The target is biotin carboxyl carrier protein of acetyl-CoA carboxylase, from Spongiactinospora.

Target sequence: MADHGDLIESVYRHAVGFANEVGGPIRRLKVTVGEVSLEAEWPAPGDPGPPVPHLADLNGHHAPAPRPEPPTAAVAVVQSPMVGTFYRSPEPGAPPFVKEGDMVTPGQQVGIVEAMKMMNPVQAATAGRVTKALAEDAGAVEYGQALFALEEG

Starting minibinder: SSSSIEIRFIFEFRMRLPGDFSDEDIEEFFRIEDIYVGKLRRFERELKESHPDYFGNAPSSLEVKNIRLYPDDDGYLYFEFELIIRIRR

All structures and binding outcomes here are computed predictions, not measurements.

Problem: Binder Glu6, in the first strand, forms a backbone hydrogen bond with target Thr32. In the helix, Ser50 grazes target His14 and Glu33 has no lasting contact. If we swap in Glu6Arg, Glu33Phe and Ser50Ala, does the binder hold on any differently?

Solution: Yes, it is predicted to lose hold, so the starting design remains the parent sequence. The pose shifts and binder Phe79 meets target Met116, but the changed positions keep their contacts, leaving the loss unexplained.

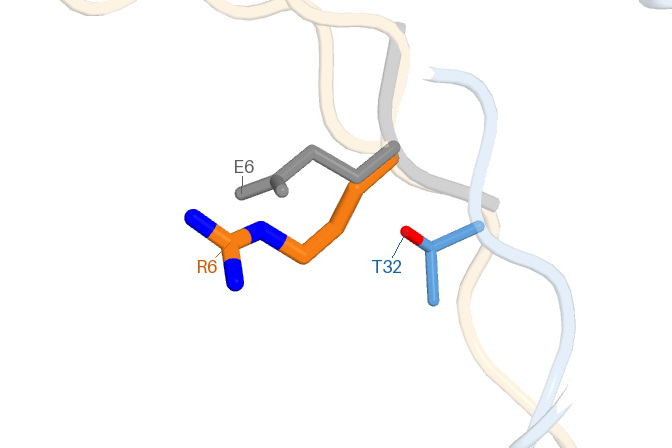
Glu6Arg beside target Thr32, with the old side chain gray, the new one orange and target residues blue. Here and below, any dashes link polar atoms that lie close in one sampled model; the discussion ignores those that don't recur across predictions.

Problem: The binder's helical Phe43 rests against target His14, Ala15 and Phe18, its loop residue Phe55 meets target Leu7, and Glu33 has no partner. Do Glu33Tyr, Phe43Ile and Phe55Leu reduce affinity?

Solution: Yes, predicted affinity decreases, and the parent stays. In a different pose, Ile43 misses target Ala15 and Leu55 only brushes Leu7. The smaller side chains probably cover the target helix less well.

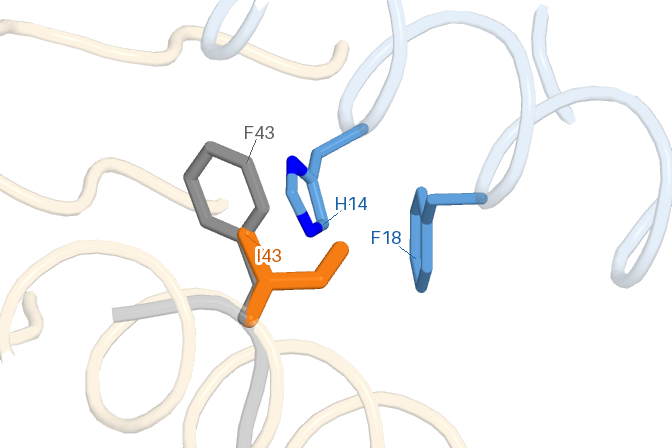
Phe43Ile with target His14 and Phe18.

Problem: In the binder's first strand, Ile10 pairs its backbone with target Arg27 and Arg28, and Met15 touches target Met116 and Met118. Helical Gly38 makes no steady contact. Will Ile10Pro, Met15Glu and Gly38Ser let the binder engage more strongly?

Solution: No, far less strongly in the prediction, and the mutant is dropped. No reliable pose emerges. Proline lacks a backbone NH and may break the strand pairing, though its effect is not isolated.

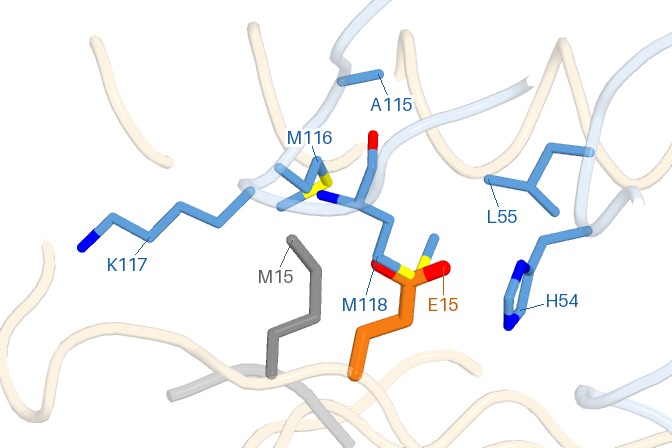
Met15Glu near target Met116, Lys117 and Met118.

Problem: Binder Arg8 pairs with the backbone of target Lys30. Its neighbor Phe9 nestles among target Ala15, Phe18, Ile26 and Leu29, while Phe43 covers the target helix. Does the hold differ with Arg8Ala, Phe9Arg and Phe43Tyr?

Solution: Yes, the modelled hold is much weaker, and the parent stands. The mutant cannot be placed confidently. Burying arginine's charge in a hydrophobic pocket is a plausible cause.

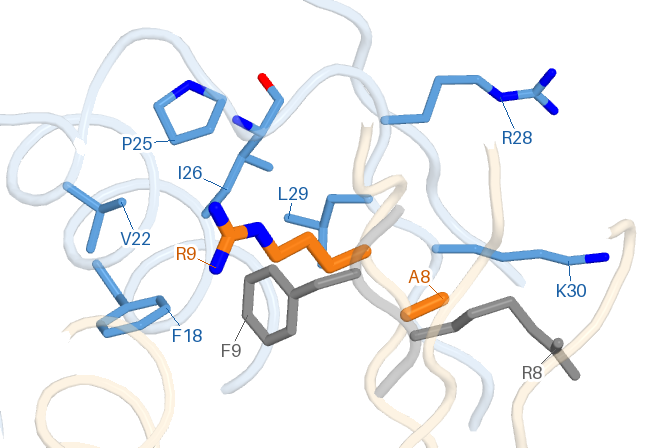
Phe9Arg and Arg8Ala near target Phe18, Ile26, Leu29 and Lys30.

Problem: On the binder helix, Lys39 and Phe43 both touch target Phe18, whereas Arg41 has no steady partner. Do Lys39Arg, Arg41His and Phe43Val reduce affinity?

Solution: Yes, computed affinity falls sharply, so none is kept. The pose is uncertain. Valine may be too short to replace the ring, and it also favors helices less.

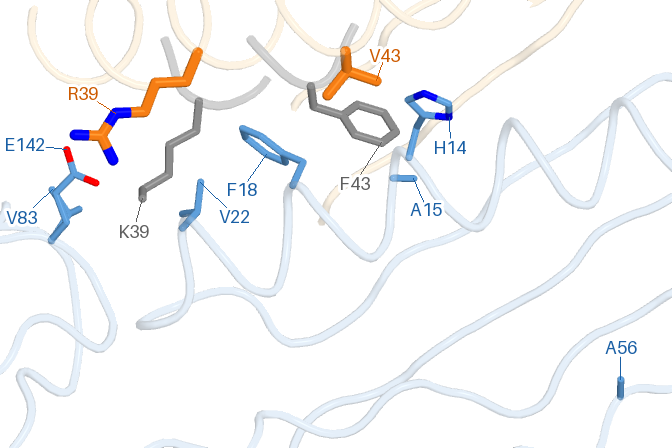
Lys39Arg and Phe43Val near target His14, Ala15, Phe18 and Val22.

Problem: Binder Phe9 occupies its hydrophobic pocket, Phe13 on the same strand touches target Pro25 and Met118, and helical Asp25 meets target Met116. Will Phe9Leu, Phe13His and Asp25Gln strengthen engagement?

Solution: No, engagement is expected to be far weaker, and the parent remains. No dependable complex appears. Leucine is hydrophobic but may underfill the pocket, although the other changes could contribute.

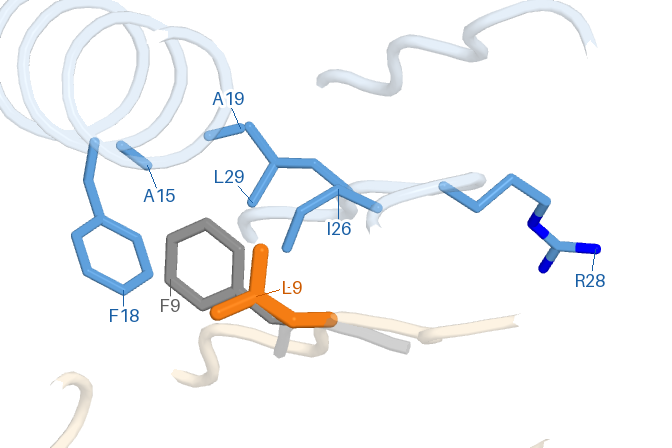
Phe9Leu among target Ala15, Phe18, Ile26 and Leu29.

Problem: Binder Met15 lies against target Met116 and Met118, which helical Ile32 just skims. Phe30 has no lasting contact. If we introduce Met15Ala, Phe30Leu and Ile32Leu, does the hold change?

Solution: Yes, the predicted grip loosens, and we keep the parent. The pose shifts, none of the new residues steadily touches the target, and binder Phe13 leaves target Pro25. Lost packing at this edge, or within the binder, may be responsible.

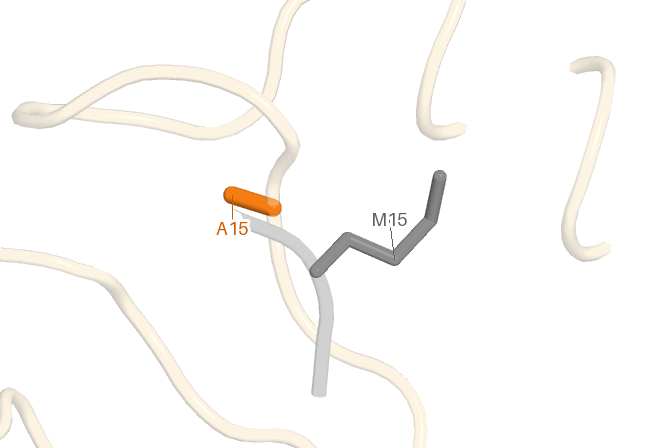
Met15Ala, with no target residue close enough to draw.

Problem: Binder Glu6 pairs with target Thr32. Glu12 bonds to the backbone of target Pro25 and forms a salt bridge with Arg27, while helical Tyr36 contacts target Val22 and Pro25. Do Glu6Tyr, Glu12Tyr and Tyr36Met lower affinity?

Solution: Yes, modelled affinity drops steeply, and the mutant is discarded. Its placement is unreliable. Tyr12 cannot form the salt bridge and Met36 lacks a ring to lay against proline, so either could matter.

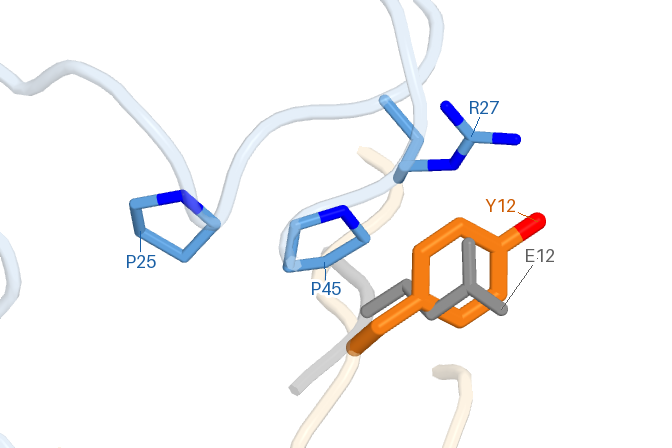
Glu12Tyr near target Pro25, Arg27 and Pro45.

Problem: In the binder's loop, His51 hydrogen-bonds to target Ser10 and Tyr54 touches target Leu7. Helical Glu46 has no steady partner. Will Glu46Arg, His51Tyr and Tyr54Glu make engagement stronger?

Solution: No, it is predicted to be about as strong, so the parent stays. Arg46 forms a salt bridge with target Glu21, Tyr51 trades the hydrogen bond for contact with His14, and Glu54 still meets Leu7. As the pose shifts, binder Met15 and Leu47 lose target Met118 and Val11, respectively. Gains and losses may cancel.

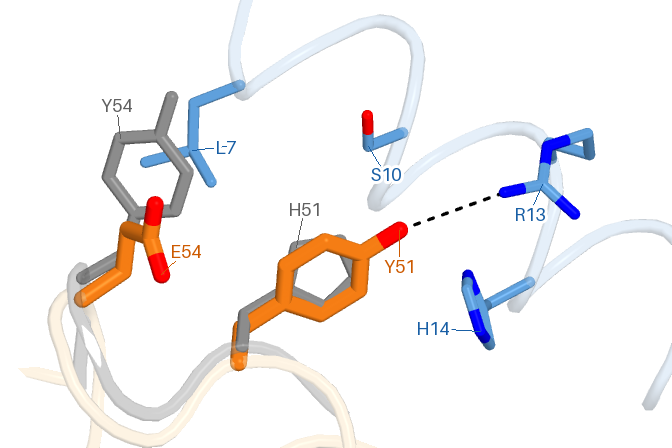
His51Tyr and Tyr54Glu with target Leu7, Ser10 and His14.

Problem: Binder Phe11, in the first strand, sits against target Pro25 and Ile26. Helical Asp34 and Val37 make no stable contact. Does the binder hold differently with Phe11Leu, Asp34Gln and Val37Tyr?

Solution: Not really; the computed hold is much as before, and the parent is retained. Leu11 keeps both partners despite a shifted pose, suggesting that this site needs hydrophobic bulk more than a ring.

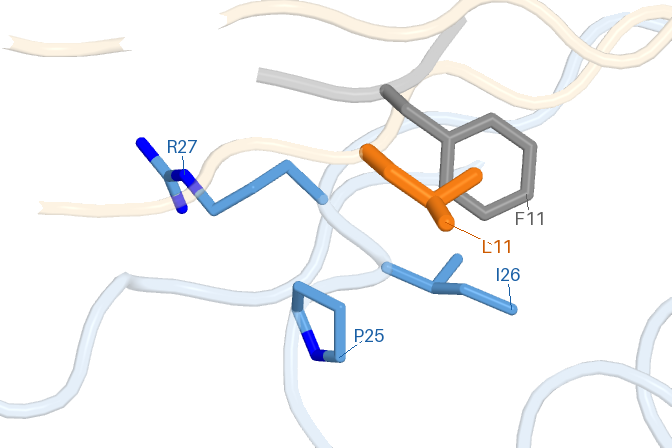
Phe11Leu with target Pro25, Ile26 and Arg27.

Problem: Binder Tyr54 leans on target Leu7, while helical Val37 and Arg42 have no steady partners. Do Val37Ile, Arg42Tyr and Tyr54Phe reduce affinity?

Solution: Yes, affinity is predicted to decrease, and the changes are dropped. The pose moves, but Phe54 still touches Leu7 and the other two remain unengaged. The contacts offer no explanation.

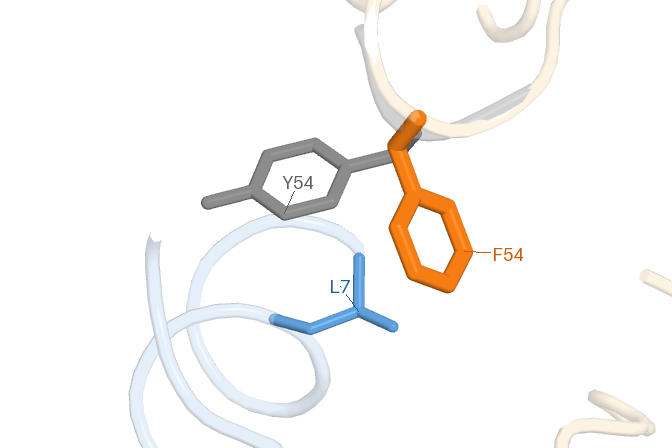
Tyr54Phe beside target Leu7.

Problem: At the start of the binder's strand, Ile5 touches target Leu7, Val11 and Val33. Phe13 meets target Pro25 and Met118, and His51 bonds to target Ser10. Will Ile5Tyr, Phe13Glu and His51Phe strengthen engagement?

Solution: Yes, predicted engagement is stronger, and this mutant becomes the parent sequence. In a shifted pose, Tyr5 adds target Ile8, Phe51 spans Leu7, Ser10 and His14, and binder Phe55 reaches Val11. Glu13 keeps Pro25, but both it and binder Met15 lose Met118. Wider aromatic coverage of the target helix probably outweighs the losses, though no change is tested alone.

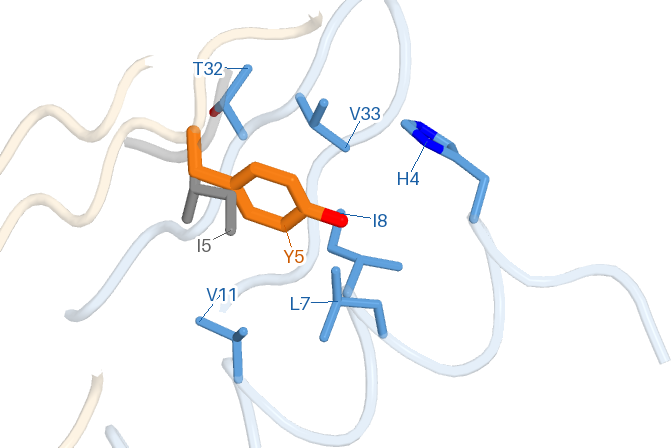
Ile5Tyr among target Leu7, Ile8, Val11 and Val33.

Problem: Binder Ile7 fits against target Val11 and Val31, Phe9 sits in its pocket along the same strand, and Ile32 now has no steady contact. If we swap in Ile7Arg, Phe9Trp and Ile32Leu, does the hold differ?

Solution: Yes, the expected hold is far weaker, so the parent stands. No trustworthy pose is found. Arginine may bury a charge between valines, and tryptophan may overfill the pocket.

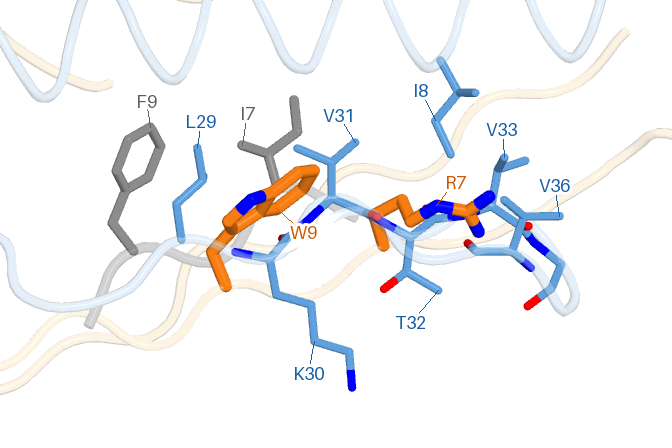
Phe9Trp and Ile7Arg near target Leu29, Val31 and Val33.

Problem: Binder Glu6 pairs with target Thr32. On the binder's second and third strands, Leu62 brushes target Tyr143, and Arg68 touches target Ala76 and forms a salt bridge with Glu152. Do Glu6Asp, Leu62Val and Arg68Glu reduce affinity?

Solution: Yes, predicted affinity falls greatly, and the parent stays. Asp6 keeps its backbone bond, but Val62 and Glu68 lose contact. The pose shifts, parting binder Glu13 from target Pro25 and Leu47 from Val11. Charge reversal at 68 may contribute, as may aspartate's poor fit in strands.

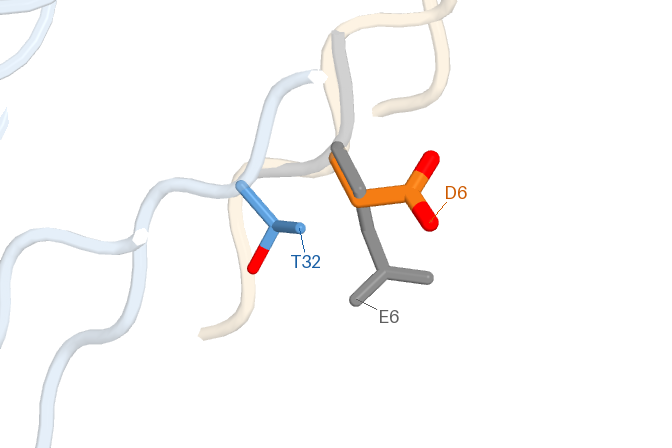
Glu6Asp beside target Thr32.

Problem: Binder Ile10 pairs with target Arg27 and Arg28, helical Leu40 touches target Phe18, and Asp34 has no partner. Will Ile10Thr, Asp34Asn and Leu40Tyr let the binder engage more strongly?

Solution: Yes, more strongly in the model, and all three are carried forward. Thr10, branched like isoleucine, preserves the pairing. Tyr40 retains target Phe18, which binder Arg42 and Glu46 now touch while Phe9 and Lys39 let go. Glu46 also hydrogen-bonds to target His14. Repacking around Phe18 may explain the gain, though the changes are not separated.

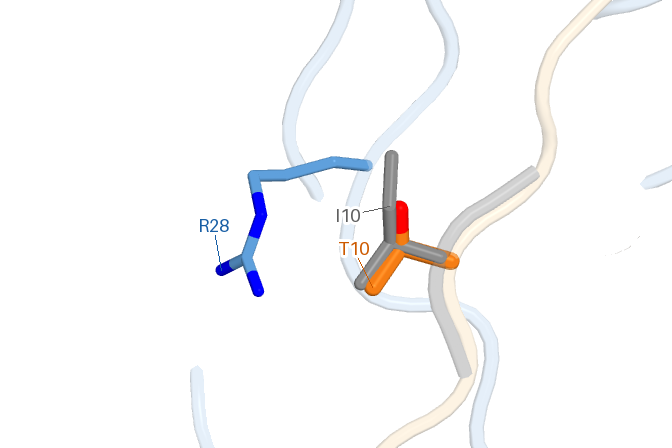
Ile10Thr beside target Arg28.

This mutant is the best overall, with a confidently modelled interface and predicted binding far better than the start. It carries Ile5Tyr, Ile10Thr, Phe13Glu, Asp34Asn, Leu40Tyr and His51Phe.

Final sequence: SSSSYEIRFTFEERMRLPGDFSDEDIEEFFRIENIYVGKYRRFERELKESFPDYFGNAPSSLEVKNIRLYPDDDGYLYFEFELIIRIRR

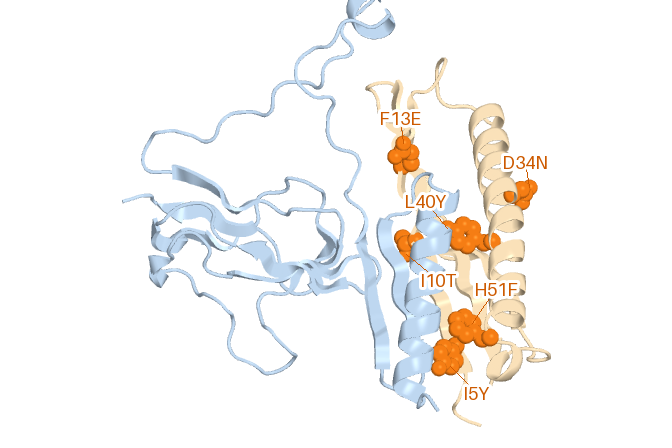
The final complex, with the target pale blue, the binder pale orange and side chains that differ from the start as orange spheres.

The predictions favor a binder strand whose positions 6, 8, 10 and 12 pair with the target backbone between Pro25 and Thr32, with Glu12 facing target Arg27 and Arg28. The intervening binder positions want hydrophobic bulk: tyrosine at 5, isoleucine at 7, phenylalanine at 9, and phenylalanine or leucine at 11. Aromatic rings at binder 36, 40, 43, 51 and 55 cover the target helix from Leu7 to Val22, while contact with target Met118 appears dispensable.

The models argue against proline in the paired strand, buried charges at binder 7 or 9, and removing the charge of Glu12 or reversing that of Arg68. Every mutant replacing Glu6, Phe9 or Phe43 is also predicted to bind worse, although each carries other changes that may share the blame.